Interviewer: The target is Prefoldin subunit 2, with this sequence: MSSASASQPSGAQAAQQRKQAELQNTYSNYKSTLQQLAQKIGDVETDAEEHKLVLESLTPVPADRKCFRMINGVLVERTVGDVRPSLETNAEGLKKVLDGLVKEYKRVQDEMDSWKTKNNVQVVQQ

The starting minibinder is: VRIFRVRLRGGETVIAFLLRSGELVLLPDDDVDEEMAAAVARFIEEYARRGEPDDVEIEMELR

Predicted complex (target, then binder):
Amino acid sequence: MSSASASQPSGAQAAQQRKQAELQNTYSNYKSTLQQLAQKIGDVETDAEEHKLVLESLTPVPADRKCFRMINGVLVERTVGDVRPSLETNAEGLKKVLDGLVKEYKRVQDEMDSWKTKNNVQVVQQ
Amino acid sequence: VRIFRVRLRGGETVIAFLLRSGELVLLPDDDVDEEMAAAVARFIEEYARRGEPDDVEIEMELR
């Protein structure tokens, strides 16, 4: 026999408040992840642009021209012809990393949007 | 990337590219030997560590 017709349990109010806190925390975690991904995307874009600028600076230089690389304090004599392909390979790798980060950003954003729909979450932040 | 233009006392020049990784690429314009290149590289690493601007022409004395 149930007698719920006149009941206004404080337990239901507490459960509602915990649900709202959980939703807020989950949303905040999604936003934090997207912000971290956006920052990393920007860093990789900057690094790729740096490689492009160096490659452009090397364009008018003859391939047999001497140049040097220093990595962790070790100086290595190269030619422009040796360095250019190495920098191109690095830039290609950065582009692949960037593509992966953009895909992950879209995946997380889609996940957040699906989560908002399933939980009837209303976003009021502009 | 930070770009440095270094002028040596003999008139030789070196353009240096300092990447975010800490790697340097040195492009000498004139006959710059390995000893000169190493000196320039060490100078740039110290210069950059001090936070000095890279839009100024730097004069180095090697000898």

Designer: However plausible they seem, all the structures and binding effects here are computed, not measured.

Interviewer: What does L26A do to the binder?

Designer: The mutant is predicted to bind more weakly. Leu26, on the binder's third strand, pairs its backbone with that of target Phe68 and rests against that residue. With alanine there is no reliable model of the complex, so what becomes of those contacts is uncertain. The starting design remains our reference, the best so far.

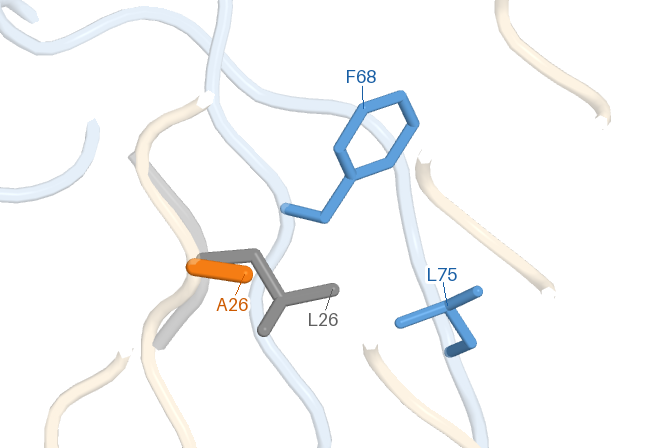
L26A is shown with the old side chain in gray, the new one in orange, and target Phe68 and Leu75 in blue. In every panel, a dashed line is a polar contact in that particular model; a bond that most other predictions lack is treated as absent in the text.

Interviewer: What about V1M with E23D?

Designer: Predicted binding is tighter, and this mutant becomes the reference. At the binder's N-terminus, Met1 keeps valine's packing and backbone hydrogen bond with target Glu50, and also reaches Leu53 and Val54 on the same helix. On the third strand, Asp23 still touches target Ile71 but lacks glutamate's salt bridge to Arg69. Binder Leu19 and Arg20 gain helix contacts, while Asp29 loses its salt bridge to target Arg65. Methionine's longer nonpolar reach may help, but the mutations cannot be credited separately.

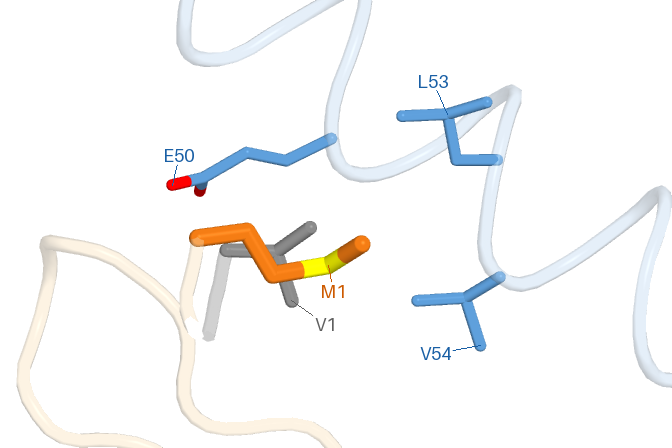
V1M is shown with target Glu50, Leu53 and Val54.

Interviewer: How does V25I fare?

Designer: Predicted binding is about the same, so the reference stands. This third-strand position trades contact with target Arg69 for Leu87, and binder Pro28 loses touch with target Lys66. The extra carbon seems only to redistribute the packing.

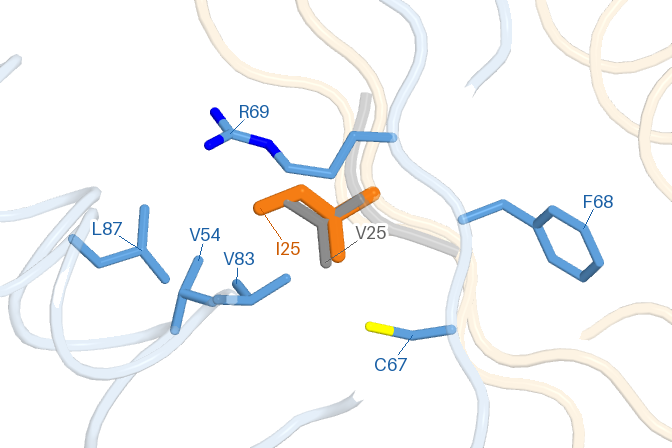
V25I appears among target Val54, Cys67, Phe68, Arg69, Val83 and Leu87.

Interviewer: And R20L together with A41I?

Designer: The pair makes little difference to predicted binding, and neither is kept. In a binder loop, Leu20 retains contact with target Thr46 and the backbone hydrogen bond to Glu50, but gives up arginine's salt bridges to Asp43 and Asp47. On the binder's helix, Ile41 adds target Leu75 to alanine's contact with Met70, while binder Glu45 loses Met70. Gains and losses may cancel, or each may matter little.

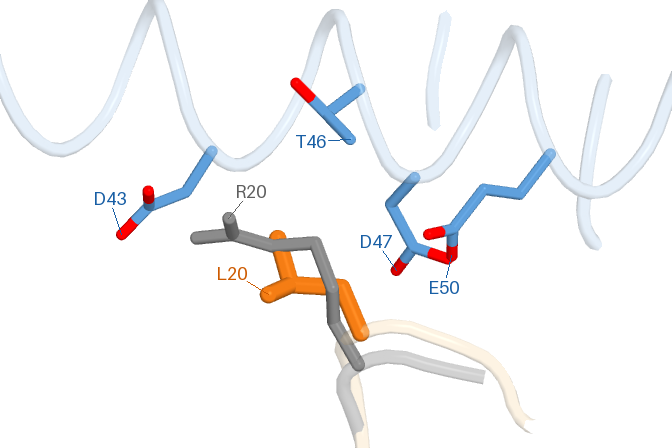
R20L is shown with target Asp43, Thr46, Asp47 and Glu50.

Interviewer: What happens with E34L?

Designer: It is predicted to bind more tightly and becomes the reference. Glu34, on the binder's helix, lies against target Phe68 with its negative charge near target Glu77. Leucine keeps the Phe68 contact and adds Leu75, so it probably helps by removing repulsion and covering a nonpolar patch. Binder Asp31 also gains a salt bridge to target Lys66, although binder Leu27, Pro28 and Ala41 lose some packing.

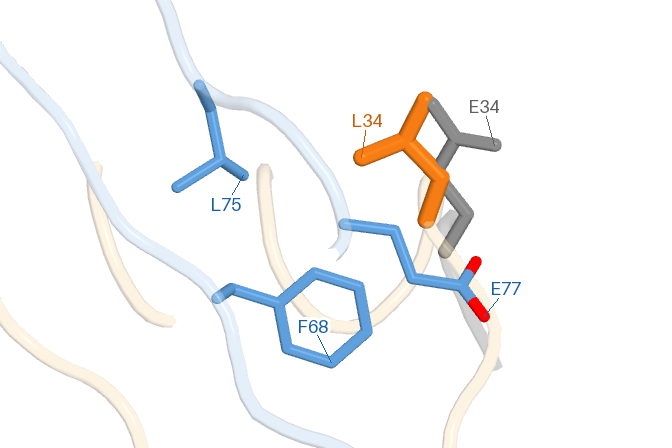
E34L appears beside target Phe68, Leu75 and Glu77.

Interviewer: What does V25I do in this background?

Designer: Again, modelled binding hardly changes, and valine stays. Val25 only grazes target Phe68 and Arg69, whereas isoleucine reaches Leu87. Binder Ala41 regains target Met70 and binder Leu27 loses target Leu58, with no evident net benefit.

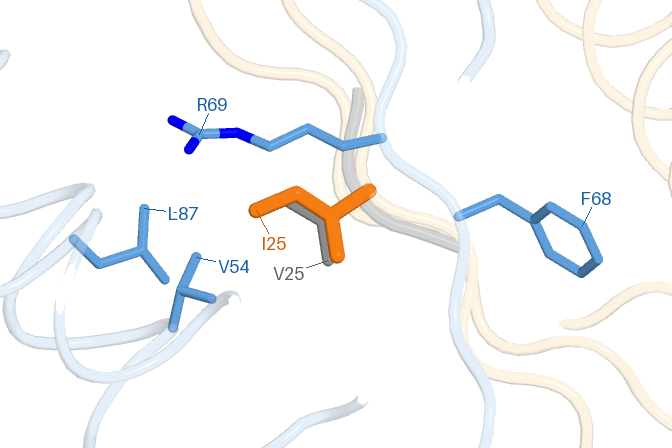
V25I is shown with target Val54, Phe68, Arg69 and Leu87.

Interviewer: How about E45Y?

Designer: The mutant is expected to bind much like the reference and is not adopted. Either residue at this position on the binder's helix lies against target Met70, so the aromatic ring finds no new partner. Binder Leu27 again loses target Leu58.

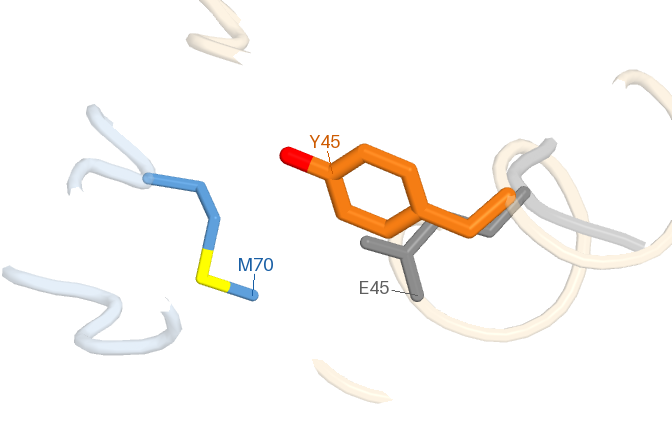
E45Y appears next to target Met70.

Interviewer: What comes of L26I?

Designer: Predicted binding stays level, so Leu26 remains. Isoleucine preserves both the backbone pairing and the packing with target Phe68, and its branched shape generally suits a strand. Nearby, binder Val25 picks up target Val54 as Leu27 lets go of target Leu58.

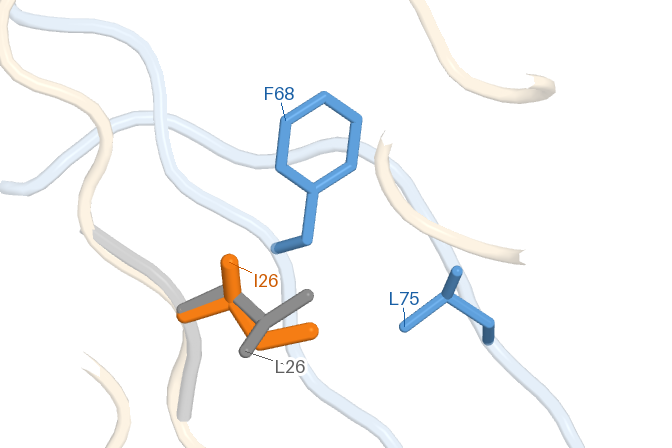
L26I is shown with target Phe68 and Leu75.

Interviewer: And D29A combined with A37L?

Designer: This mutant is predicted to bind far more weakly, and both mutations are dropped. Loop position 29 only brushes target Arg65 either way, and helix position 37 keeps touching target Phe68. Elsewhere, binder Arg20 loses its salt bridge to target Asp43, Asp23 swaps target Ile71 for a salt bridge to Arg69, and Leu27 loses target Leu58. Leucine might crowd a space that fits alanine, but the contacts do not explain so large a drop or say which mutation causes it.

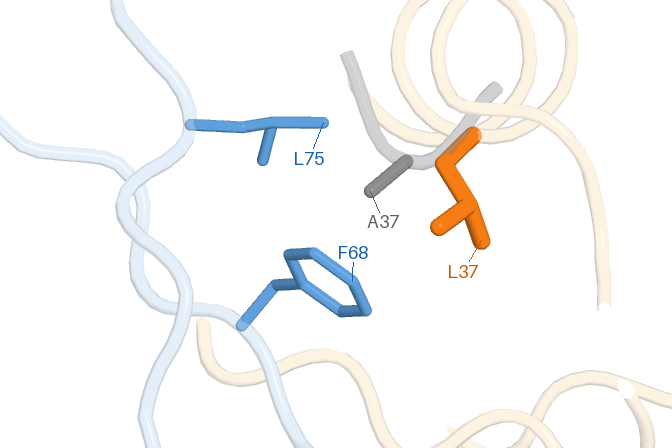
A37L appears with target Phe68 and Leu75.

Interviewer: What is the effect of M1Y?

Designer: Much weaker binding is predicted, so Met1 stays. Tyrosine touches the same target residues, Glu50, Leu53 and Val54, and keeps the backbone hydrogen bond, while binder Leu27 shifts from target Leu58 to Arg65. That leaves the loss unexplained. Perhaps a rigid ring with a hydroxyl fits this helix surface less well than flexible methionine.

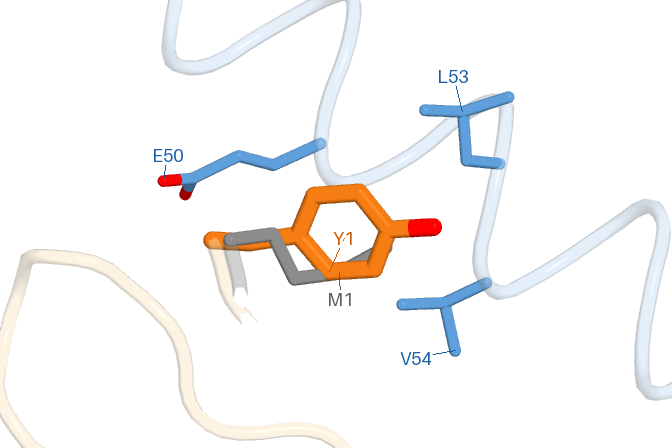
M1Y is shown with target Glu50, Leu53 and Val54.

Interviewer: How do L19I and D33E do together?

Designer: They are predicted to make the design bind more weakly, so the reference holds. On the binder's second strand, position 19 moves from target Glu50 to His51 and Val54. Loop residue 33 is marginal throughout, skimming target Lys66 and Phe68 as aspartate and only Phe68 as glutamate. Binder Arg20 stops leaning on target Glu50, and Asp23 and Leu27 lose packing too, though Asp23 gains a salt bridge to target Arg69. Looser packing around Glu50 may contribute, but neither mutation is isolated.

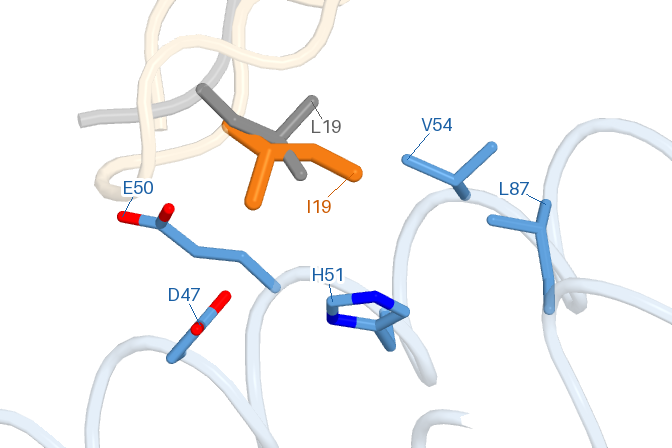
L19I appears among target Asp47, Glu50, His51, Val54 and Leu87.

Interviewer: What about L34V?

Designer: There is no clear change in predicted binding, and Leu34 is retained. Valine keeps target Phe68 but falls short of Leu75, while binder Ala41 regains target Met70 and Leu27 loses target Leu58. This suggests that E34L owes more to replacing the charge with a nonpolar group than to reaching Leu75.

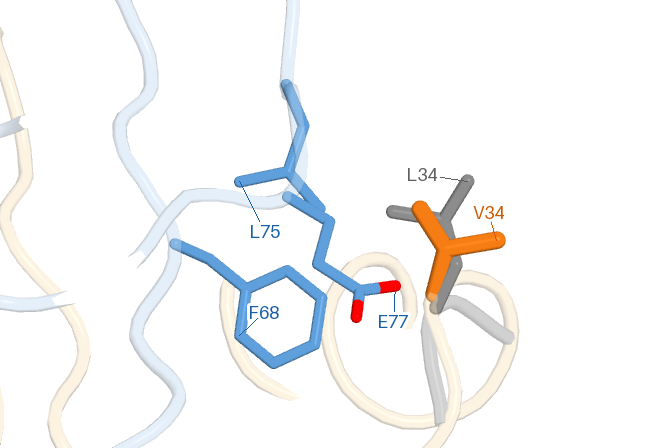
L34V is shown with target Phe68, Leu75 and Glu77.

Interviewer: And L24R?

Designer: It is modelled to bind about as tightly as the reference and is not carried forward. Like leucine, arginine at this third-strand position pairs with the backbone of target Met70 and lies against that residue. Its long carbon stem probably stands in for leucine. Binder Pro28 gains contact with target Lys66, while binder Arg20, Asp23 and Glu45 lose contacts.

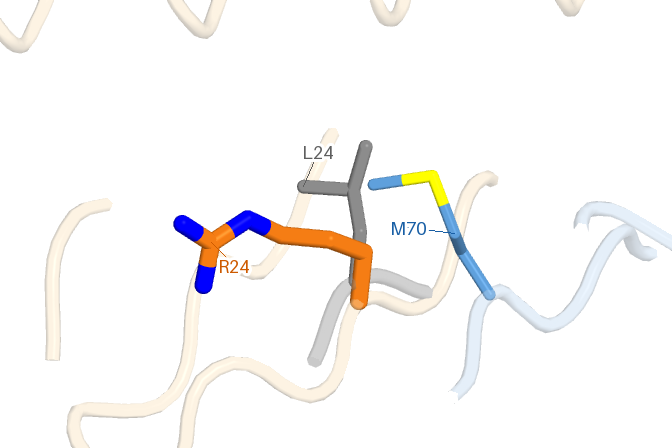
L24R appears beside target Met70.

Interviewer: What does L19F give?

Designer: It gives tighter predicted binding and a new reference. Where leucine touches only target Glu50, phenylalanine spans Glu50, His51 and Val54. The ring seems broad enough to cover both leucine's patch and the one isoleucine reaches. In addition, binder Ile3 meets target Leu53, Asp23 hydrogen bonds to the backbone of target Asn72, and Leu27 regains target Arg65.

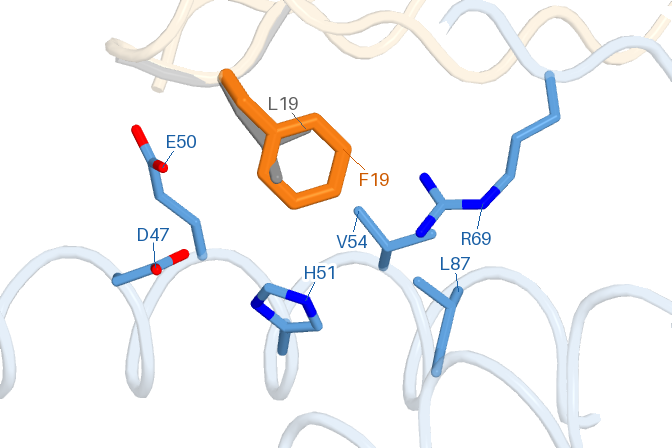
L19F is shown among target Asp47, Glu50, His51, Val54, Arg69 and Leu87.

Interviewer: How does M1H with V32E turn out?

Designer: The mutant is expected to bind more weakly and is set aside. His1 keeps methionine's contacts with target Glu50 and Leu53 but misses Val54. In a binder loop, Glu32 keeps the backbone hydrogen bond to target Lys66 but loses valine's contact with Phe68. Binder Ile3 leaves target Leu53, though Val25 gains target Val83. Both mutations put polar groups by nonpolar surfaces, so either could be responsible.

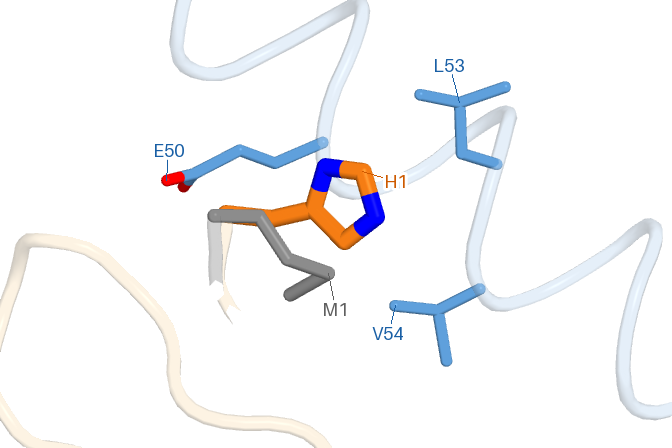
M1H appears with target Glu50, Leu53 and Val54.

Interviewer: What about M1K plus L27E?

Designer: Binding is predicted to be far weaker, and neither is kept. Lys1 has no lasting contact with the target, and binder Ile3 also comes off target Leu53. On the third strand, Glu27 touches target Leu58 in place of leucine's Val61 and Arg65. Neighbouring Pro28 gains target Cys67 but loses its backbone hydrogen bond to Arg65. Charged groups are costly to bury, which may explain the disruption, though each mutation's share is unknown.

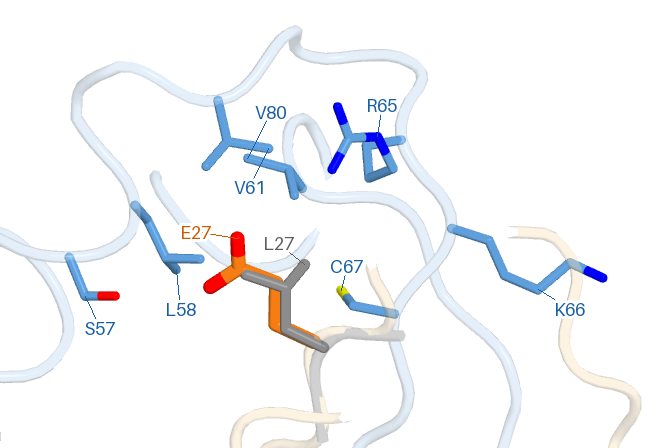
L27E is shown with target residues including Leu58, Val61, Arg65 and Cys67.

Interviewer: What happens with R20P?

Designer: This mutant is predicted to bind much more weakly, so arginine stays. Arg20 lies against target Thr46 and Glu50 and makes a backbone hydrogen bond to Glu50, whereas proline holds no stable contact. Proline lacks a backbone NH and restricts loop shape, either of which could undo that bond. The effect spreads: binder Met1 and Ile3 lose target Leu53, and Asp23 loses its bond to target Asn72.

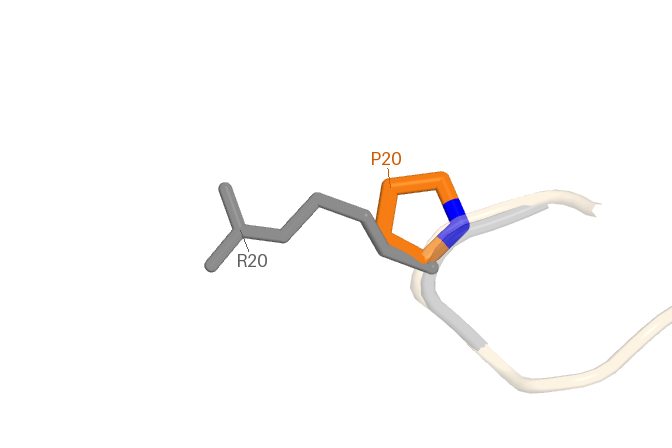
R20P is shown with the old binder laid onto the new pose and no target residue near enough to draw.

Interviewer: And L26A on the current reference?

Designer: Predicted binding is essentially unchanged, and Leu26 stays. Alanine gives up the packing against target Phe68 but preserves the backbone pairing. Binder Val25 gains target Val83, and Ile3 loses target Leu53. The same mutation weakens predicted binding in the starting design, so the contacts acquired since may make this side chain dispensable.

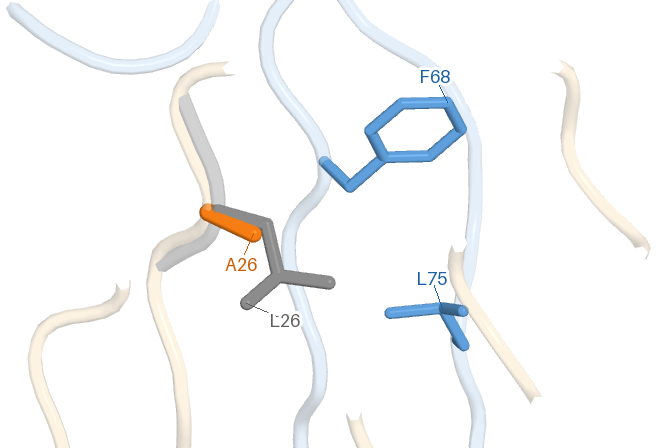
L26A appears with target Phe68 and Leu75.

Interviewer: Which design comes out best overall?

Designer: The one carrying V1M, L19F, E23D and E34L, which is predicted to bind far more tightly than the start and has a confidently modelled interface. Its sequence is: MRIFRVRLRGGETVIAFLFRSGDLVLLPDDDVDLEMAAAVARFIEEYARRGEPDDVEIEMELR

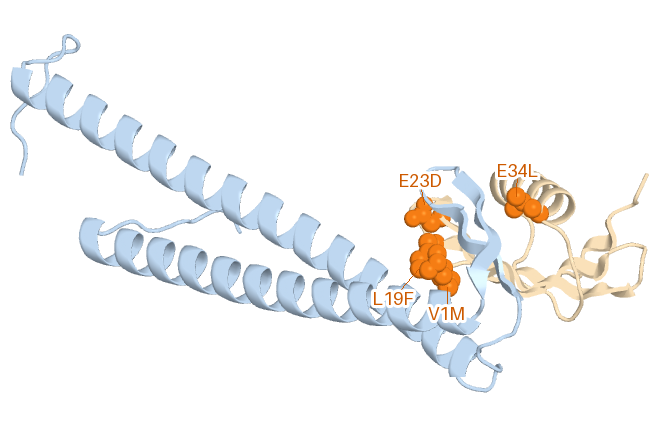
The whole final complex has the target in pale blue, the binder in pale orange, and the side chains changed by V1M, L19F, E23D and E34L as orange spheres.

Interviewer: What does this target want from a binder?

Designer: The predictions favor a paired strand with nonpolar packing around it. Binder positions 24 and 26 bond backbone to backbone with target Met70 and Phe68, and in the improved designs they tolerate the side-chain changes tried. Binder Leu27 and Pro28 extend the interface to target Val61 and Arg65.

Against the target helix from Glu50 to Val54, the predictions favor flexible, nonpolar methionine at binder position 1, an aromatic ring at 19, and a backbone at 20 that can hydrogen bond to Glu50. Around target Phe68, they favor leucine or valine at binder position 34 over an acid close to target Glu77.

They argue against proline at 20 and tyrosine at 1. With less certainty, because the mutations come in pairs, they also discourage histidine or lysine at 1, glutamate at 27 or 32, isoleucine at 19 and leucine at 37. Enlarging the side chain at 25 or 45 brings no predicted gain.